# Binder mutations against a DUF2787 protein

The target is a DUF2787 domain-containing protein from Gammaproteobacteria.

Target sequence: MNSVITRYECISLSQNLQSYISALIDLAAVPEHAERIALNFRHSAYHANKKGPHPLEVHLTRLDNSQVWKITTMTSFAFPDDSSSELEVELYFNFNHQWFYQPDIDRCELNRPEVIDLFHSWQRALLKVFRTGGFDSFAISTINRSAQTTA

Starting binder: MSKKKKIEIPKIENLSKYSAGLYLVEIFDEDDDLLKIKLVKAKNEDEILRKARRLLRKVAASDDDDDDVIYYVYIANDKGGVYDIRARVRR

Modelled complex:
């Protein structure tokens, strides 16, 4: 019943990846009042041995009671080296503001050909991970509509 | 239960304006699983090859396999693929 918007200006999410995400939102039974959510996907052994799929976090919003979700950000995390004990952002895509971030490149435009090519390759790899059951841990969080907005 | 990870991205007033010399590097294993993907700044092809080799060594260092391991390294710039390398890394 839930669906996820696939077109984000210069980047498109594949229909197959959208179907996996929307099915998980259906399964999670998101409360009707929740307008912002975060999905977290993990390969449980990654923290212990630094092998396998990297953790993925997807933020989504919707209008009120809608069943149509828009992705706001997609983030990959990684240990920066074998000695690290903390995950750091590896890849960050912000669809609302149309920028990409990577630690050693910093922030740049989402519409750069190199970034579009990266996202294309990355989402194909994500789809393979979903299809093969590589994410074995899934969590959903609701993000309260914010009273903490200050302006 | 997974803990919500809070992301704090530095607020940068100047968006990065990387021009010529930005490369996409991808590293796959023999099963065509993506092991590493990132953008890499390099001033020329000699430098991107050195940086890609360094990146491959890091990827290979986490591999438990006793045997030599085969990796596939794809390198592209803003016009498309520049290198498609089959690399054997010795243990």
């Amino acid at each position: 019943m839930n669906s996820v918007i696939t077109r984000y200006e210069c980047i498109s999410l594949s229909q197959n990846l959208q179907s996996y995400i929307s099915a998980l939102i259906d399964l999670a039974a998101v409360p009707e009042h929740a307008e912002r959510i975060a999905l977290n996907f993990r390969h449980s052994a990654y923290h212990a041995n630094k092998k396998g799929p990297h953790p993925l976090e997807v933020h989504l919003t919707r209008l009120d009671n809608s069943q149509v979700w828009k992705i706001t950000t997609m983030t990959s995390f990684a240990f920066p080296d074998d000695s690290s004990s903390e995950l750091e952002v590896e890849l960050y895509f912000n669809f609302n503001h149309q920028w990409f971030y990577q630690p050693d490149i910093d922030r740049c435009e989402l519409n750069r050909p190199e970034v579009i090519d990266l996202f294309h390759s990355w989402q194909r790899a994500l789809l393979k991970v979903f299809r093969t059951g590589g994410f074995d841990s899934f969590a959903i969080s609701t993000i309260n509509r914010s009273a903490q907005t200050t302006a | 239960m997974s803990k919500k990870k809070k992301i704090e991205i530095p607020k940068i007033e100047n968006l990065s304006k990387y021009s010529a010399g930005l490369y996409l590097v991808e590293i796959f294993d023999e099963d065509d699983d993506l092991l590493k993907i990132k953008l890499v700044k390099a001033k020329n092809e000699d430098e991107i090859l050195r940086k890609a080799r360094r990146l491959l060594r890091k990827v290979a260092a986490s591999d438990d396999d006793d045997d030599d391991v085969i990796y596939y390294v794809y390198i592209a710039n803003d016009k498309g693929g520049v290198y498609d390398i089959r690399a054997r890394v010795r243990r």

All structures and binding changes here are predicted, not measured.

## Step 1

This variant has Y to K at position 18 and I to F at 37, and is predicted to bind far more weakly than the start. Binder loop residue Y18 had hydrogen-bonded to target I105 and R112, while strand residue I37 nestled against target L118 and W122. Phenylalanine may crowd that hydrophobic patch, but the variant has no reliable pose to check. The start remains the working design.

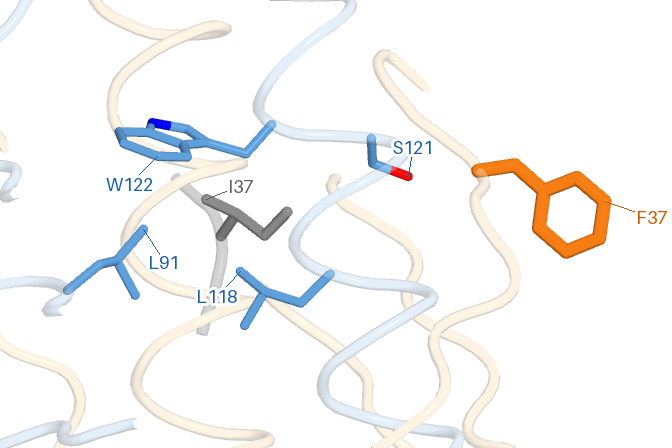
I to F at position 37, overlaid on the earlier pose near target L118 and W122, with the old side chain gray, the new orange and the target blue. The close-ups each come from a single predicted structure, whose polar contacts are dashed; some don't hold up in repeat predictions, and the text doesn't count them.

## Step 2

Note on I to Q at position 9, Y to V at 18, L to T at 22 and E to Q at 26: predicted binding drops sharply. No dependable pose emerges. Binder I9 had rested on target W99, Y18 and L22 on target I105, and E26 had hydrogen-bonded to target S121. Losing so much nonpolar surface plausibly hurts, and the set is dropped.

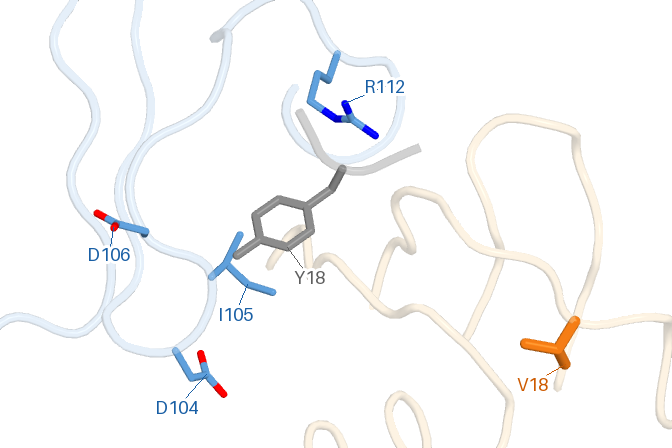
Y to V at position 18, overlaid on the earlier pose near target I105 and R112.

## Step 3

Here's the takeaway for K to R at position 38 and S to V at 62: predicted binding improves. Binder strand residue R38 keeps lysine's salt bridge to target D104. On the binder's helix, V62 trades a backbone hydrogen bond to target K51 for packing against target K50, K51 and D82, perhaps using the lysines' nonpolar stems. The pose also shifts and binder Y18 leaves target I105, so credit is unclear. This becomes the working design.

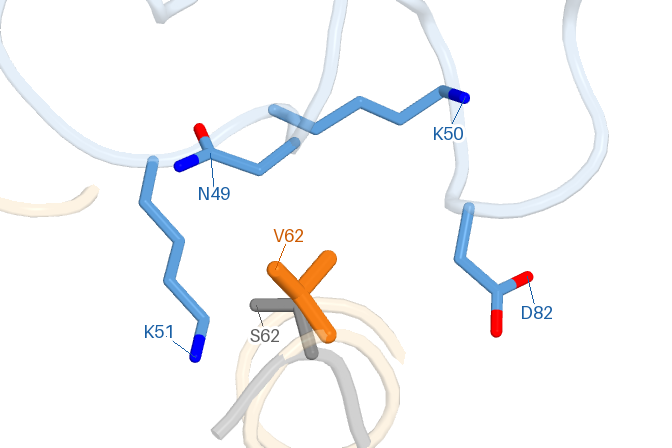
S to V at position 62, beside target K50, K51 and D82.

## Step 4

Swapping in K to R at position 36, L to F at 39 and K to V at 41 is expected to leave a far weaker binder. On this binder strand, K36 had paired with target E90, K41 had touched target I105, and L39 had sat among target F100, I105, E114 and L118. A ring may not fit there, though the pose is too uncertain to tell. Nothing is kept.

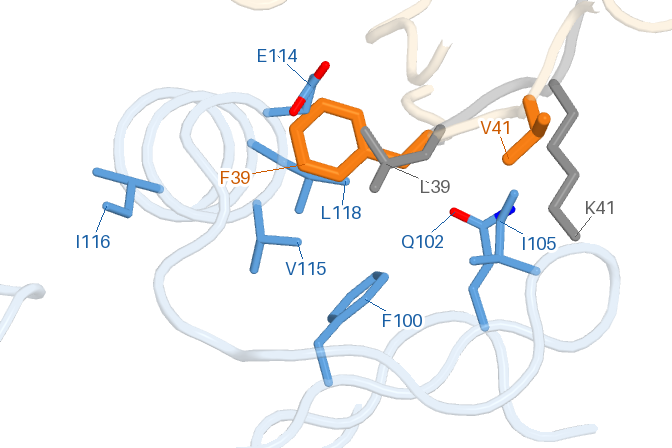
L to F at position 39 and K to V at 41, overlaid on the earlier pose near target F100, I105 and L118.

## Step 5

Built from the working design, the variant with N to A at position 14, L to V at 24 and D to S at 78 is predicted to bind about equally. Binder position 14 makes no lasting contact. Strand residue V24 keeps target L118 and exchanges target D117 for E114. Loop residue S78 removes a negative charge beside target E114, but binder K41 loses target I105. The working design stands.

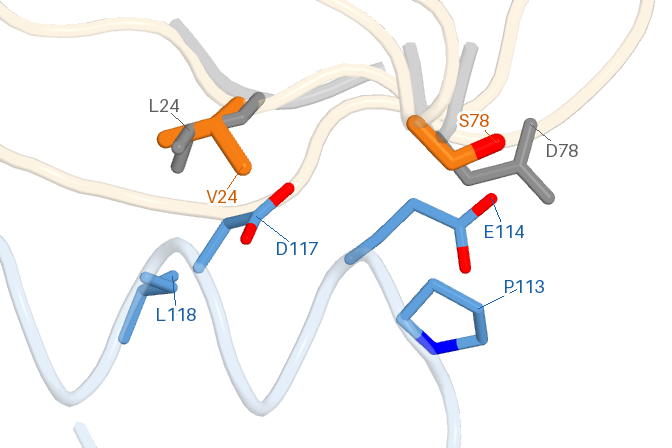
L to V at position 24 and D to S at 78, near target P113, E114 and L118.

## Step 6

Note on L to T at position 35, L to N at 39 and D to N at 78: computed binding falls steeply. No trustworthy pose remains. Binder L35 had only grazed target H54, and D78 had lain against target P113. The likelier culprit is position 39, where a polar amide would face target F100, I105 and L118. All are discarded.

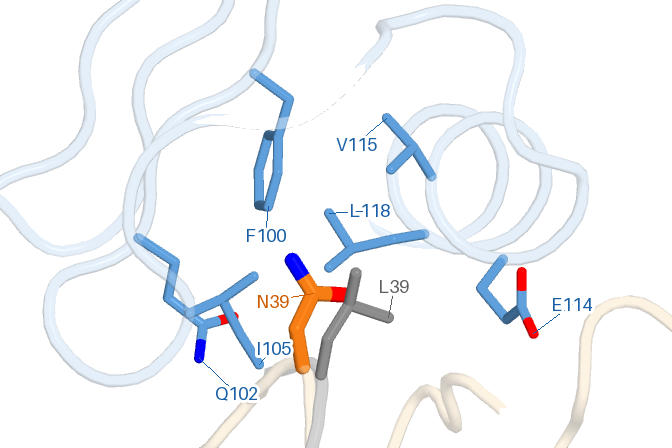
L to N at position 39, overlaid on the earlier pose near target F100, I105 and L118.

## Step 7

The takeaway for L to F at position 22, E to D at 26, V to D at 62 and D to S at 78: predicted binding deteriorates badly. Binder F22 additionally reaches target I105, D26 still bonds to target S121, and S78 touches target E114. However, D62 replaces valine's packing with a carboxylate near target D82, and binder K36 loses its bridge to target E90. Repulsion probably contributes. The set is dropped.

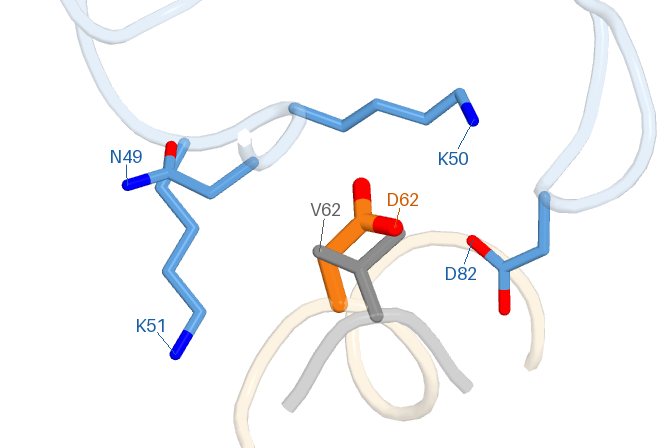
V to D at position 62, beside target K51 and D82.

## Step 8

Swapping in E to S at position 26, I to F at 37 and V to Y at 62 gives a much weaker predicted binder. Its placement is uncertain. Serine may fall short of target S121, and tyrosine may crowd target K50 and K51. Binder F37 also featured in step 1, which casts suspicion on it without isolating it. Nothing carries forward.

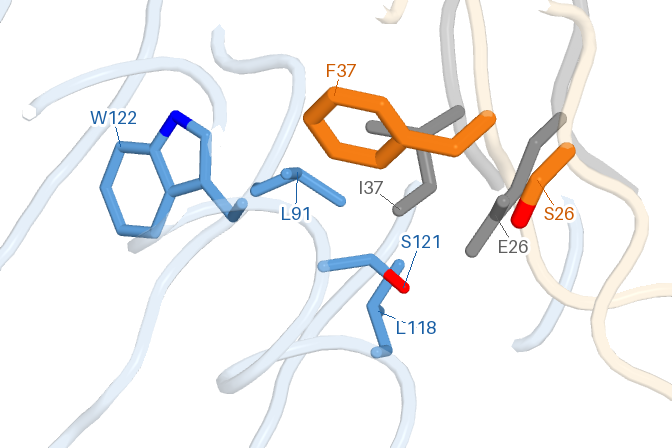
I to F at position 37 and E to S at 26, near target L118, S121 and W122.

## Step 9

The variant with L to I at position 22, A to D at 61 and D to E at 64 is modelled as far weaker than the working design. Binder I22 only skims target R112 and E114, where leucine had packed. Binder D61 gains a salt bridge to target K51, but E64 loses one. The pose shifts, and binder D32's backbone releases target K128. The new bridge apparently cannot compensate, and the variant is dropped.

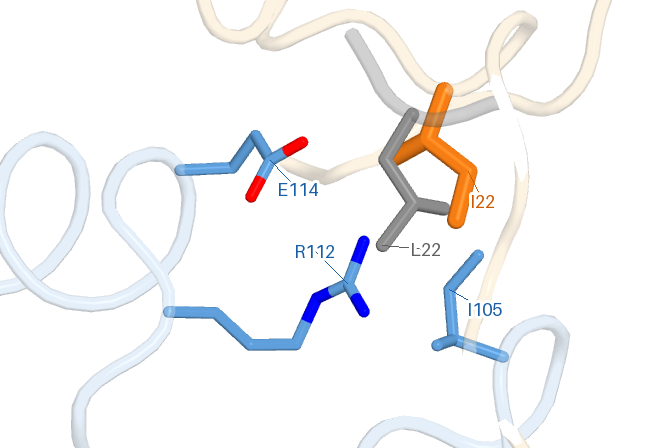
L to I at position 22, near target R112 and E114.

## Step 10

Note on D to S at position 63, Y to K at 74 and D to S at 78: predicted binding goes up. Binder S78 now hydrogen-bonds to target E114, replacing a like-charge pairing. Position 63 still just brushes target K51, and 74 has no stable contact. Since S78 brought no net gain in steps 5 and 7, its partners may matter too. This is the new working design.

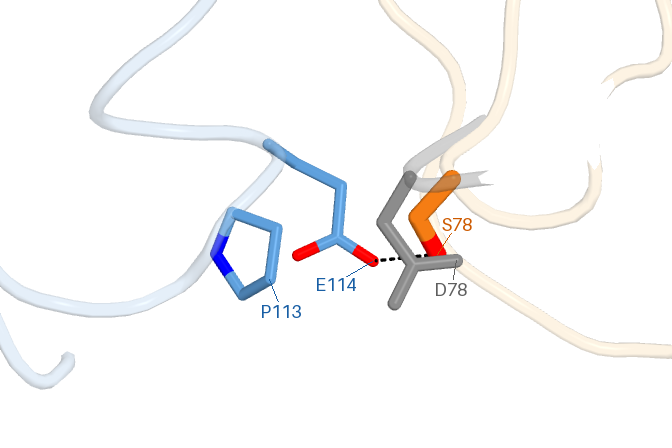
D to S at position 78, beside target P113 and E114.

## Step 11

The takeaway for A to P at position 20 and L to V at 24: computed binding holds steady. Binder loop position 20 stays out of contact, and V24 again lies against target E114 and L118. Small packing gains at target R112 and P113 seem to offset losses at target S121 and I105. Neither mutation is kept here.

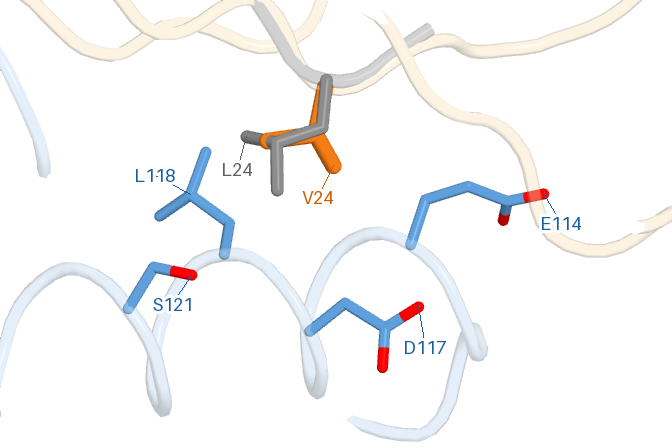
L to V at position 24, near target E114, D117 and L118.

## Step 12

Swapping in L to R at position 22, E to Q at 26, R to A at 38 and D to E at 64 leaves a roughly equal predicted binder. Binder R22 bridges to target E114 but approaches positive target R112, while A38 gives up the bridge to target D104. Binder Q26 remains marginal, E64 still pairs with target K51, and Y18 gains a hydrogen bond to target D117. These may cancel, and the working design stays.

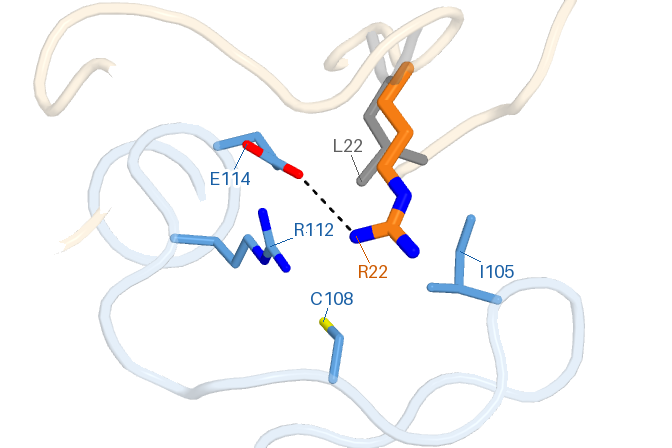
L to R at position 22, near target C108, R112 and E114.

## Step 13

The variant with L to V at position 24, F to Y at 28, K to I at 36 and A to S at 76 is predicted to bind more strongly. Binder I36 gives up the bridge to target E90, and R38 switches from target D104 to take it over. Binder V24 meets target E114 and L118, Y28 grazes target S121 and R124, and S76 makes no lasting contact. V24 was neutral in steps 5 and 11, so the rearranged bridge may matter more. This becomes the working design.

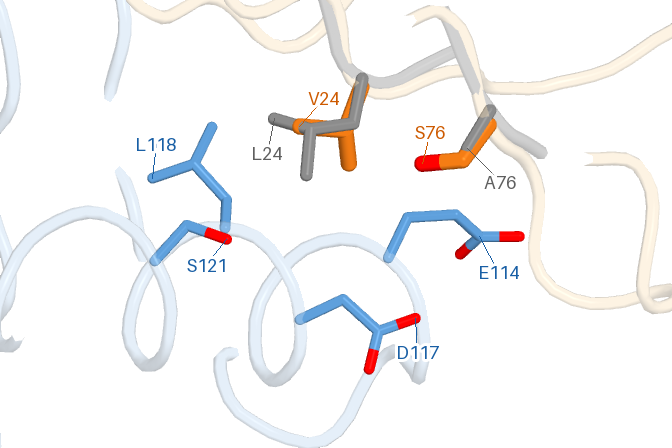
L to V at position 24 and A to S at 76, near target E114, L118 and S121.

## Step 14

Note on V to T at position 24 and R to P at 38: predicted binding plunges. Binder T24 keeps target L118 but loses target E114, and P38 forfeits the bridge to target E90. Alanine at 38 was tolerated in step 12's combination, so proline may also distort the strand, whose next residue hydrogen-bonds through its backbone to target Q102. Both are discarded.

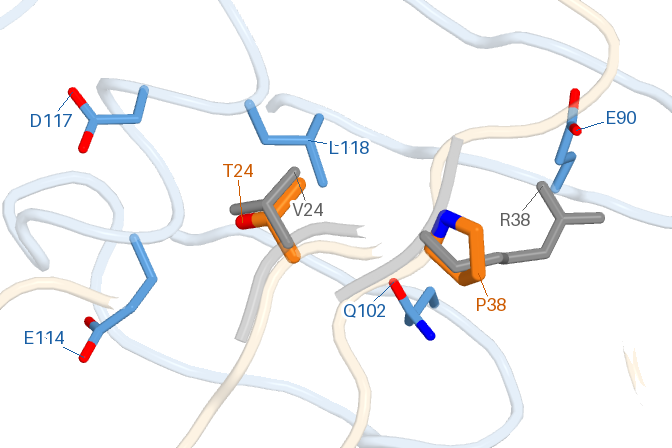
R to P at position 38 and V to T at 24, near target E90, Q102 and L118.

## Step 15

The takeaway for I to F at position 12, L to A at 35 and D to S at 65: modelled binding is essentially unchanged. Binder loop positions 12 and 65 make no persistent contact, and 35 only brushes target H54 with either side chain. These sites look peripheral, and the working design stands.

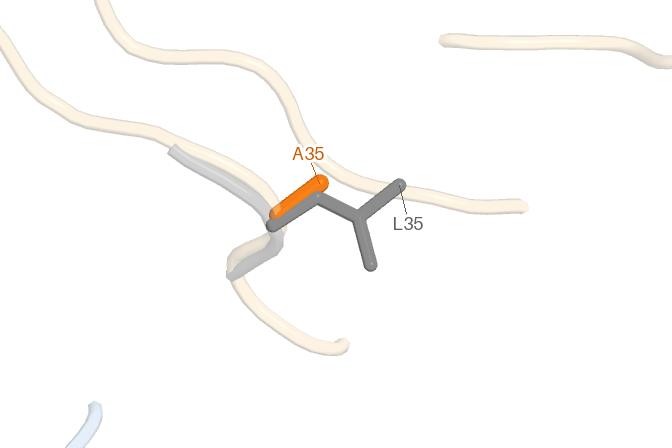
L to A at position 35, with no target residue close enough to show.

## Step 16

Swapping in V to Q at position 24, I to K at 36, R to K at 38 and V to D at 62 is expected to weaken binding. Binder Q24 hydrogen-bonds to target L118 and S121, while K36 and K38 bridge to target E90 and D104. Yet D62 again sits near negative target D82, and binder E26 loses its bond to target S121. The new polar contacts apparently fall short, so the set is dropped.

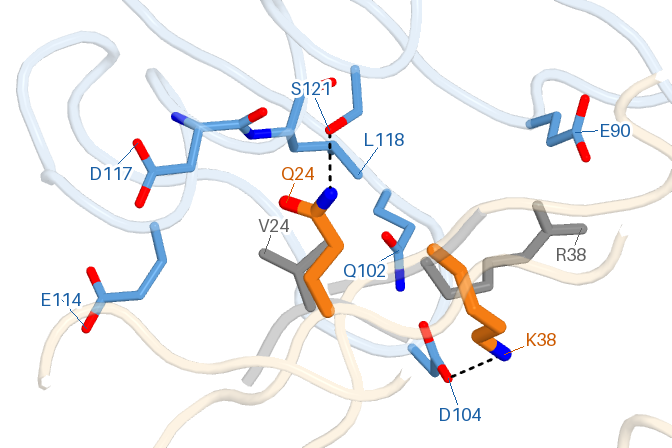
V to Q at position 24 and R to K at 38, near target E90, D104, L118 and S121.

## What this target wants

The best design comes from step 13, combines the mutations of steps 3, 10 and 13, and is predicted to bind far better than the start.

Final binder: MSKKKKIEIPKIENLSKYSAGLYVVEIYDEDDDLLIIRLVKAKNEDEILRKARRLLRKVAAVSDDDDDVIYYVKISNSKGGVYDIRARVRR

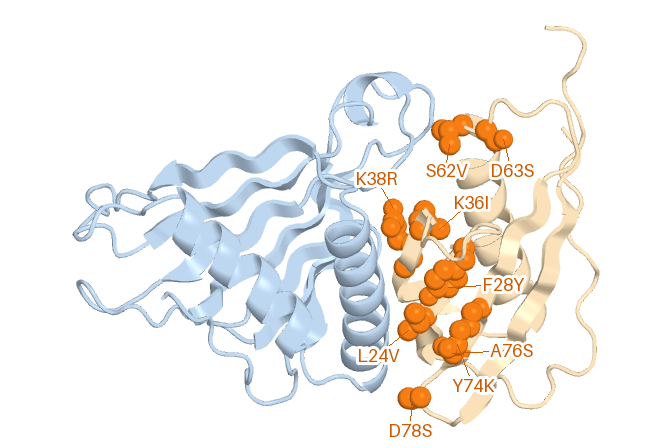
The final complex, with the target pale blue, the binder pale orange and the mutated side chains as orange spheres.

Mutations always came in groups, so individual preferences are inferences. The predictions favor aliphatic side chains on the binder's strands: L39 against target F100 and I105, I37 and V24 against target L118, and L22 against target R112 and E114.

Around that core, they favor binder R38 paired with target E90, E26 bonded to target S121, and neutral S78 bonded to target E114. The binder's D31 to D33 loop holds target K128, D64 pairs with target K51, and small, nonpolar V62 suits the edge near target D82.

The predictions argue against phenylalanine at binder position 37, phenylalanine or asparagine at 39, proline at 38 and aspartate at 62, each seen only in variants modelled as weaker.